A minibinder for an acidic site on a bacterial antitoxin

An acidic protein surface poses an awkward problem. Its carboxylates are well solvated, so a binder that covers them must replace the water they lose while also fitting whatever nonpolar surface lies between them. The site here, on the antitoxin component of a toxin-antitoxin system from Bacillota, was of that kind: mostly helical, with aspartates and glutamates interspersed among a few hydrophobic side chains.

Target sequence: MSFPNRDAQILAHILEYCNRVEKTLSRFGRNFDIFLEDQDYMDSVSMNLLQIGELAGKFSDAYVQETKPQMDWRAIKNMRNMFAHDYGSMDKDRIWQTATEDIPALKAYCERALTEDF

Starting 94-residue minibinder: SREAYEARYALRFNRIRLRRLLHEFRKAPPEEREALREEILEFIEEVLEAIEEIIEILEEGNLSPEDRERIIALIIILIKLIIKVLIVIAEYQQ

Predicted structure:
Amino acid sequence: MSFPNRDAQILAHILEYCNRVEKTLSRFGRNFDIFLEDQDYMDSVSMNLLQIGELAGKFSDAYVQETKPQMDWRAIKNMRNMFAHDYGSMDKDRIWQTATEDIPALKAYCERALTEDF
Amino acid sequence: SREAYEARYALRFNRIRLRRLLHEFRKAPPEEREALREEILEFIEEVLEAIEEIIEILEEGNLSPEDRERIIALIIILIKLIIKVLIVIAEYQQ
């Protein structure tokens, strides 16, 4: 069911970065206080989220329209806004909620789509 | 529903941010505590306003029983956190 499909490749890369976020949470500990105290933890999560947002911006227009009822890829692309510094600071609260709540849902979507749609 | 999902997401976000502000308050040197206290009190005001808006949604009666229960549980957790935060920042003024 695979085609030489850039959109499927993009999904697979997004899934890889979702797995890296989960691995980071497991390695450092899924605890917000630990996250707030460790710059390496924050940097690792942030870099992986940024990569997911960049990849979400590369889907074909057709794929974005086809999947729009299930997935707001524009919102995912705009995750990079968490790293735009209002007053020069990173939005740690949004990064944490994204990593712990949104990424598991995105991972599940990517797994299903790669299995069933391609 | 989308309205219920957004309410729960916002309530969880407010809890996350309030936890971070409390974390920073507890660690802050004395010269930073008054500014953090003011920031925390302003944010609690915003959270209470958000809770009031969500209570209006609950009162409209358009949510499933499951959605109502989940939202109410999150409001209770958030109120308990607000109380804890108010107690901690009051101890600073002793």

All structures were predictions, and the binding changes were computed from those modelled interfaces rather than measured.

The binder met the target with its first helix. At one end, binder Y9 lay against target Q97 and D102, with a backbone hydrogen bond to the former and a further hydrogen bond to the latter, while binder R12 formed a salt bridge with target E101. In the middle, binder F13 rested on target D93, R94 and Q97, and binder I16 on target F32, D93, W96 and Q97. Binder R17 paired with target D91 and D93, and binder R20 also paired with D93 while lying along target F32, L36 and K92. Farther on, binder H23 and K27 engaged target E37. This design was the initial parent sequence, and every edit below refers to the binder.

The first mutant was R12L/F13L/I16F/R17Y, and computed binding went down sharply. No reliable bound arrangement was predicted, so only the old contacts could guide interpretation. Tyrosine could not reproduce the salt bridges from binder R17 to target D91 and D93, and both central hydrophobic residues had changed shape. Either could have contributed.

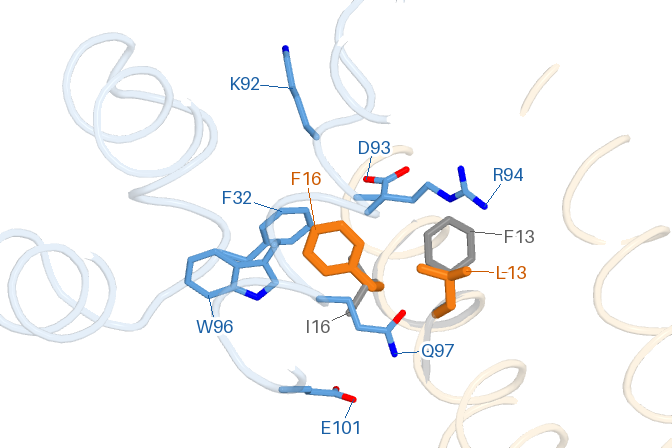
I16F and F13L overlaid on the parent pose near target F32, R94 and W96, with old side chains gray, new ones orange and target residues blue. Each close-up shows one of several predicted models, with close polar atoms joined by dashes; some don't hold up in repeat predictions, and the text doesn't count them.

With Y9H/K80E, computed binding also went down a long way, leaving no trustworthy complex. Histidine offered a smaller ring to target Q97 and D102 but could still hydrogen bond, while K80E reversed a charge on the third helix, which had no persistent contact with the target. The contacts did not explain the loss.

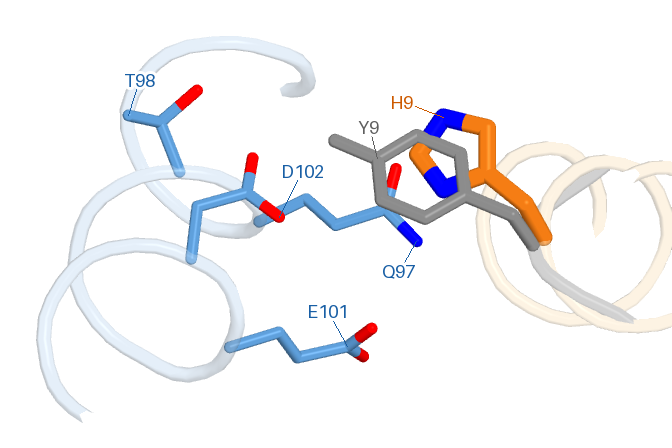
Y9H overlaid on the parent pose beside target Q97 and D102.

Y9F/F13L/I16L/E24D sent computed binding steeply down. The edits looked conservative, yet the binder could no longer be placed with confidence. Position 9 lost its hydroxyl near target D102, and leucines replaced the flat ring and the beta-branched side chain beside target Q97, so the fit may have depended on more than hydrophobicity. Binder E24 had only grazed target K92.

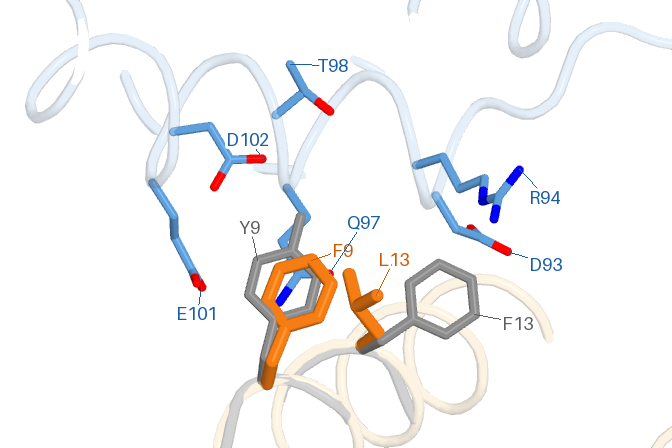
Y9F and F13L superimposed on the parent pose near target R94, Q97 and D102.

For Y9F/R12Q/R17G/R20Q, computed binding went far down, and the docking was uncertain. Both arginines that had paired with target D93 were gone, which plausibly left that acid without a partner. Glycine in the middle of a helix also tends to destabilize it.

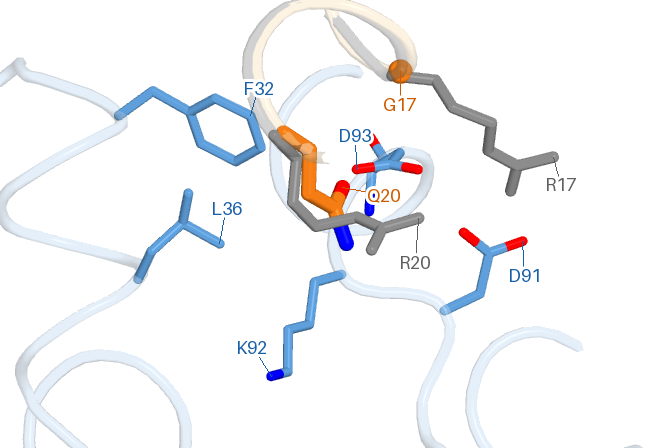
R20Q and R17G on the parent pose, with target D91, K92 and D93.

Y9H/R12N/R19H brought computed binding down heavily. In the parent sequence, these positions had met target Q97 and D102, paired with target E101 and brushed target F32, respectively. The mutant gave up two positive charges, but without a dependable structure the loss could not be assigned to any one edit.

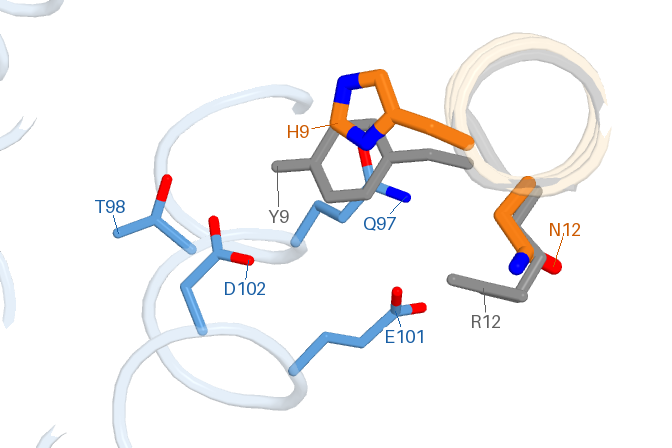
Y9H and R12N overlaid on the parent pose near target Q97, E101 and D102.

Next came Y9L/F13H/R17E/R20M, for which computed binding went down sharply and no convincing complex emerged. R17E put a carboxylate where arginine had bridged target D91 and D93, making repulsion a likely contributor. Methionine could imitate the aliphatic stem of binder R20 against target F32 and L36, but not its charged tip.

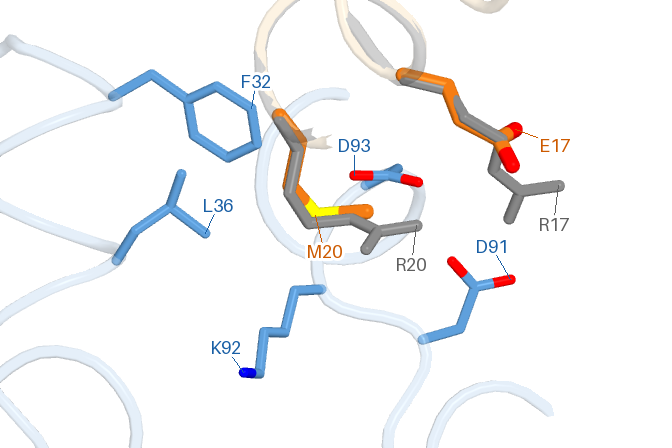
R20M and R17E on the parent pose among target F32, L36, D91 and D93.

With Y5W/Y9H/L36K/I54V, computed binding went up. Binder H9 kept the packing and hydrogen bonds that tyrosine had made with target Q97 and D102, and binder W5, like Y5, only skimmed D102. The two edits on the second helix made no lasting target contact, so the interface offered no clear reason for the gain. Histidine was evidently acceptable at position 9 in this setting. All four edits passed into the new parent sequence.

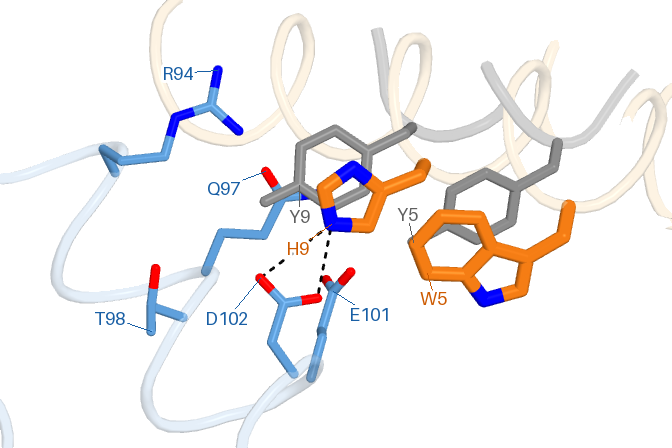
Y9H and Y5W beside target Q97, E101 and D102.

R2E/H9Y/R12H/E24I drove computed binding far down from that new level, with no credible placement. H9Y merely restored a residue that had already fitted against target Q97 and D102, and binder positions 2 and 24 had contributed little or no contact. R2E and R12H together made the helix less positive, possibly a disadvantage near an acidic surface, but the cause remained unresolved.

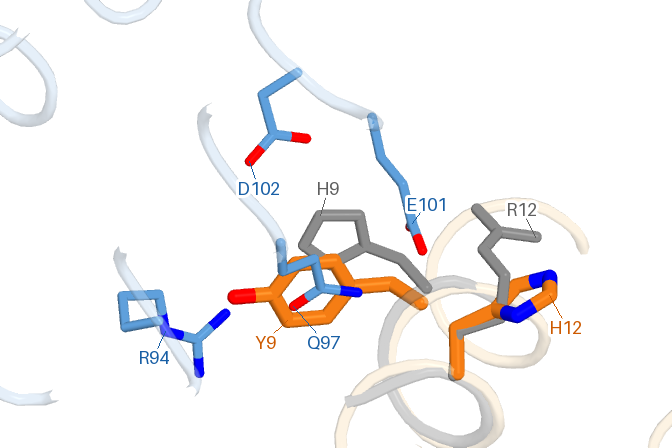
H9Y and R12H superimposed on the parent pose by target Q97, E101 and D102.

In R19L/R20L/E24Q, computed binding went down markedly, and the bound geometry was undefined. Binder R19 and E24 had been marginal contacts, which made R20L the likeliest cause. Leucine might suit target F32 and L36, but it lacked both the reach of arginine and the charge to pair with target D93.

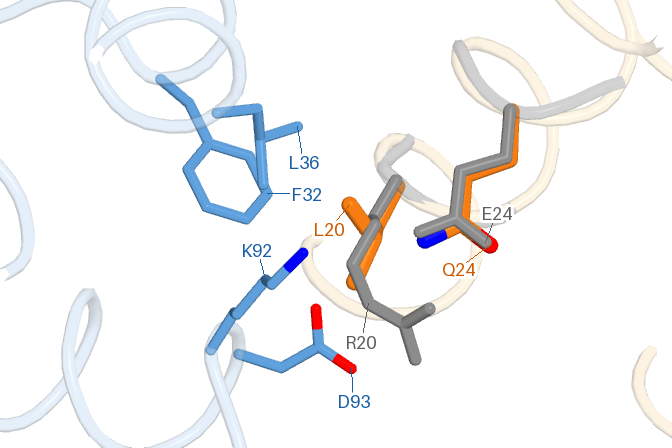
R20L and E24Q on the parent pose near target F32, L36, K92 and D93.

The mutant R2N/R17M/R19E/K27R took computed binding down by a wide margin. No reliable complex was available to inspect. K27R preserved the charge facing target E37, but R17M removed the partner of target D91 and D93, and R19E added an acid near target F32. Poorer charge complementarity was a reasonable inference.

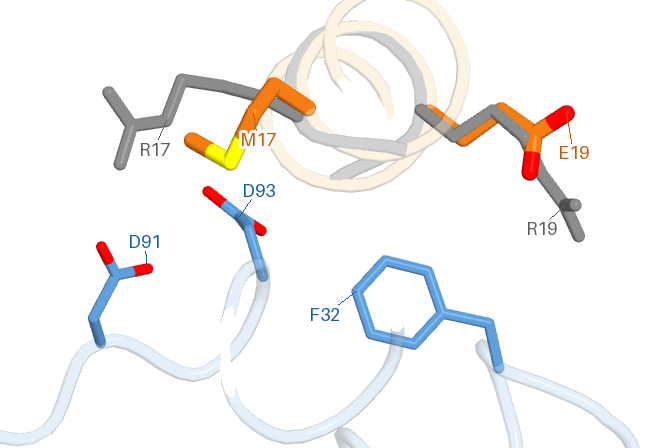
R17M and R19E overlaid on the parent pose with target F32, D91 and D93.

After R12Y/F13Y/R20E/E24D, computed binding again went far down, without a settled binding mode. A glutamate in place of binder R20 would be expected to repel target D93. The two tyrosines, near target E101 and R94, could not be judged separately from that reversal.

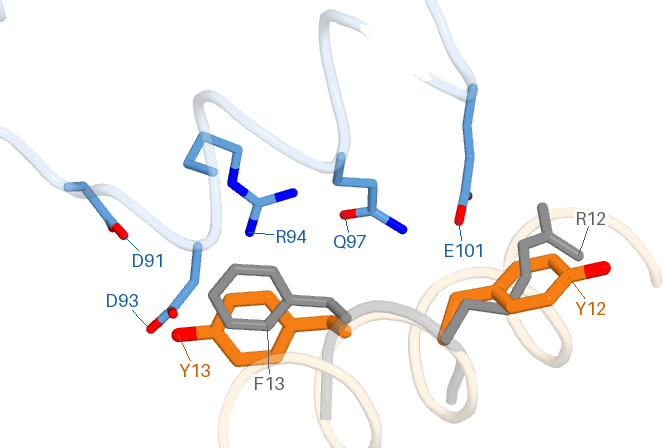
R12Y and F13Y on the parent pose beside target D93, R94 and E101.

H9R/I16Y/V47A/L48I pushed computed binding steeply down, and the binder's position became uncertain. Binder I16 had nestled among target F32, D93, W96 and Q97, where tyrosine may have been too bulky. However, H9R also removed the ring against target Q97 and D102, and the second-helix edits could have disturbed the binder's own packing.

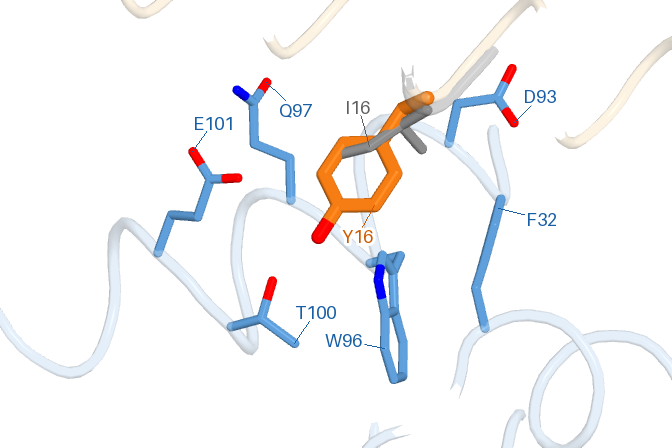
I16Y superimposed on the parent pose among target F32, D93, W96 and Q97.

For R19H/A50D, computed binding went up. Where arginine had only brushed target F32, binder H19 now packed against that ring and hydrogen bonded to target D33. A compact imidazole, both aromatic and polar, suited a spot where a phenylalanine adjoined an acid. Binder D50 made no sustained target contact, so H19 was the more visible explanation, although it was not tested alone. Both edits joined the parent sequence.

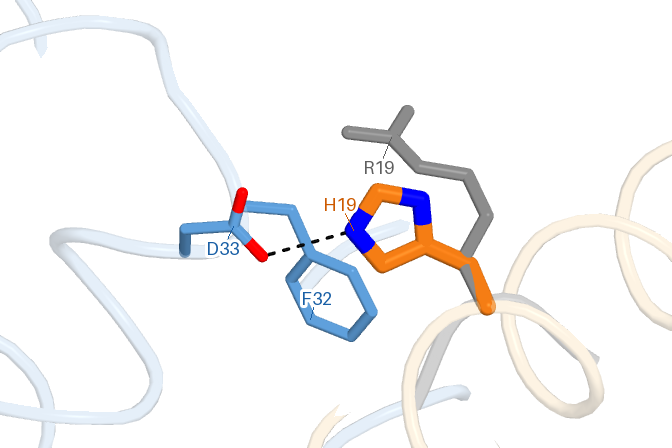
R19H beside target F32 and D33.

F13L/R20N made computed binding go down sharply, with no dependable docking. Both original residues had touched target D93. Leucine offered less flat surface to target R94 and Q97, and asparagine was neutral and probably too short to reach from target L36 to D93. Their separate costs were unknown.

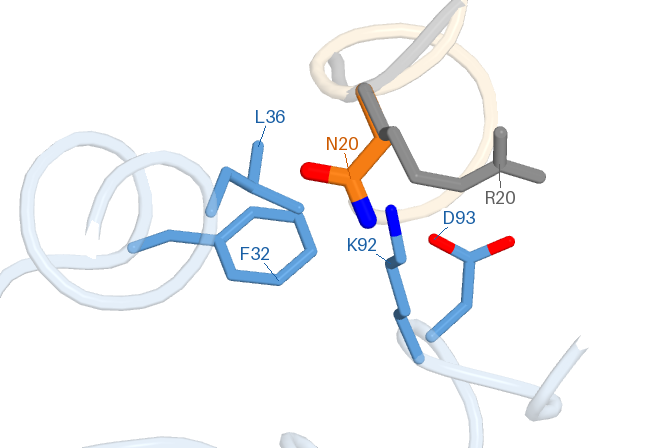
R20N on the parent pose near target F32, L36, K92 and D93.

With R12N/F13Y/I16V, computed binding went down greatly, and the predicted complex was unreliable. Besides shortening the side chain facing target E101, the edits added a hydroxyl to the ring beside target D93 and R94 and trimmed a carbon from the contact with target F32 and W96. A close steric fit at binder positions 13 and 16 was one possible reading.

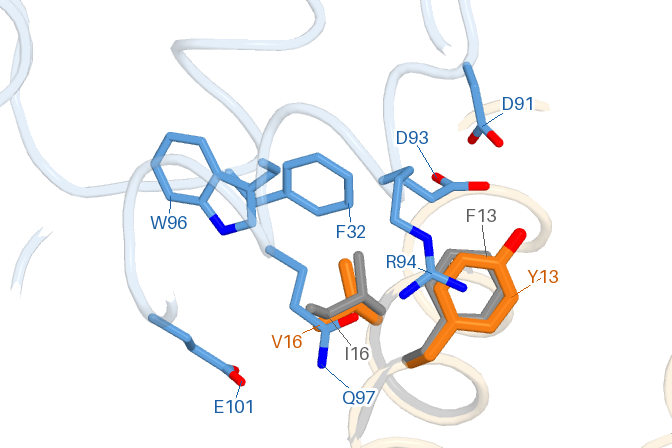
I16V and F13Y overlaid on the parent pose near target F32, D93, R94 and W96.

R33K/Y92A left computed binding essentially unchanged. These positions, on the binder's second and third helices, had no regular contact with the target before or after, consistent with the neutral result. Neither edit was kept.

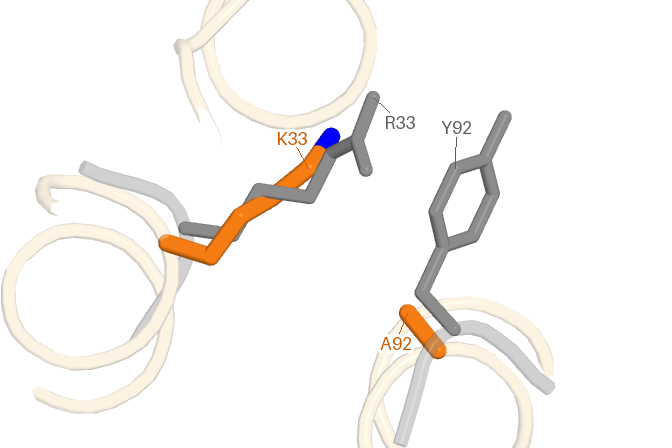
R33K and Y92A, with no target residue near enough to be drawn.

Under F13V/I16S/H19Y, computed binding went far down, and no bound orientation could be trusted. Valine and serine probably stripped away much of the nonpolar surface that had covered target W96, Q97 and their neighbours. Tyrosine also changed the size and hydrogen-bonding geometry of the ring facing target F32 and D33.

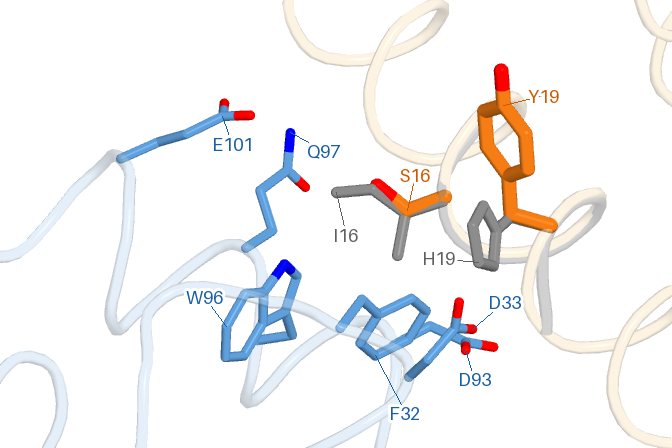
H19Y and I16S on the parent pose with target F32, D33, W96 and Q97.

F13Y/R17Q/H19M/R20S likewise sent computed binding down heavily, without a well-defined complex. Glutamine and serine were polar but could not replace the salt bridges to target D91 and D93, and methionine was a poor substitute for the hydrogen bond to target D33. Those losses may well have compounded one another.

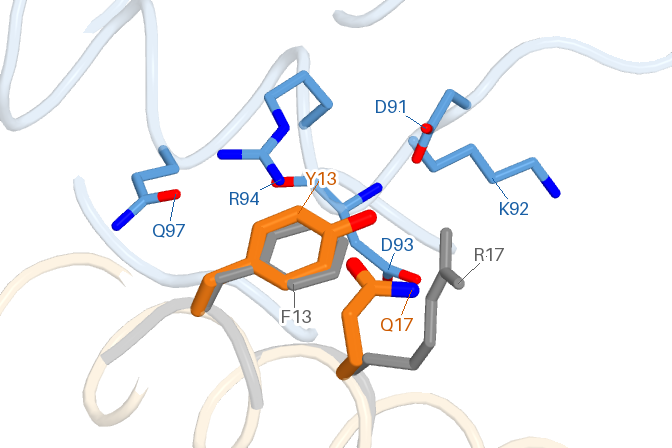
F13Y and R17Q superimposed on the parent pose by target D91, D93 and R94.

With R12N/L81F/I87T, computed binding went up, and all three edits were retained. Binder N12 still lay against target E101 but formed no salt bridge, so that ion pair was dispensable here. Binder F81 and T87, on the third helix, made no stable target contact. They may have acted through the binder's fold, but the contacts did not account for the gain.

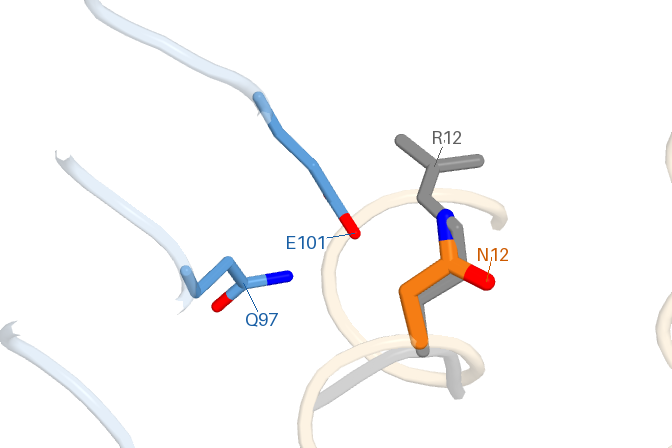
R12N beside target Q97 and E101.

That mutant was the best design overall, with computed binding far above the start and a confidently predicted interface. It carried Y5W/Y9H/R12N/R19H/L36K/A50D/I54V/L81F/I87T.

Final sequence: SREAWEARHALNFNRIRLHRLLHEFRKAPPEEREAKREEILEFIEEVLEDIEEVIEILEEGNLSPEDRERIIALIIILIKFIIKVLTVIAEYQQ

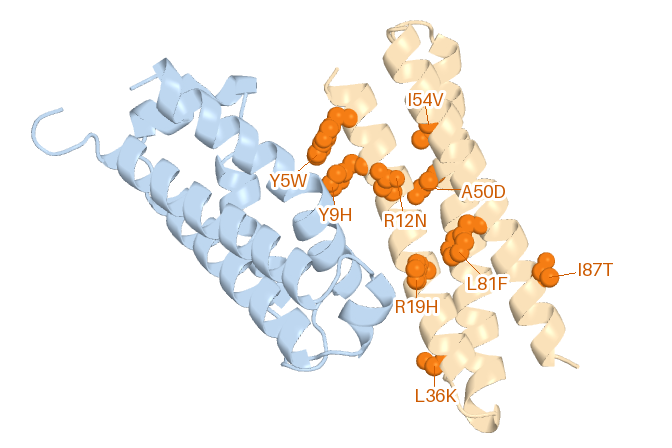
The whole final complex, with the target pale blue, the binder pale orange and side chains that differ from the start shown as orange spheres.

The final design included Y9H/R12N/R19H, the very combination that had sent computed binding far down in the starting sequence. Its effect therefore depended on other edits that made little or no contact with the target, a reason for caution in rejecting any residue on the evidence of one mutant.

Overall, the predictions favored a binder helix with F13 and I16 fitted against the target surface around F32, W96 and Q97, R17 paired with target D91 and D93, and R20 spanning target L36 and D93. Around that centre, they favored a hydrogen-bonding ring at binder position 9 for target D102 and histidine at 19 for target F32 and D33, while neutral asparagine sufficed at 12. Binder H23 hydrogen bonded to target D33 and E37, and binder K27 paired with E37, though the first was never varied and the second never alone. The changes to avoid, by these predictions, were reshaping binder positions 13 and 16 and neutralizing or reversing the charge at 17 and 20. Every mutant that touched those four positions lost much computed binding, although each also carried other edits.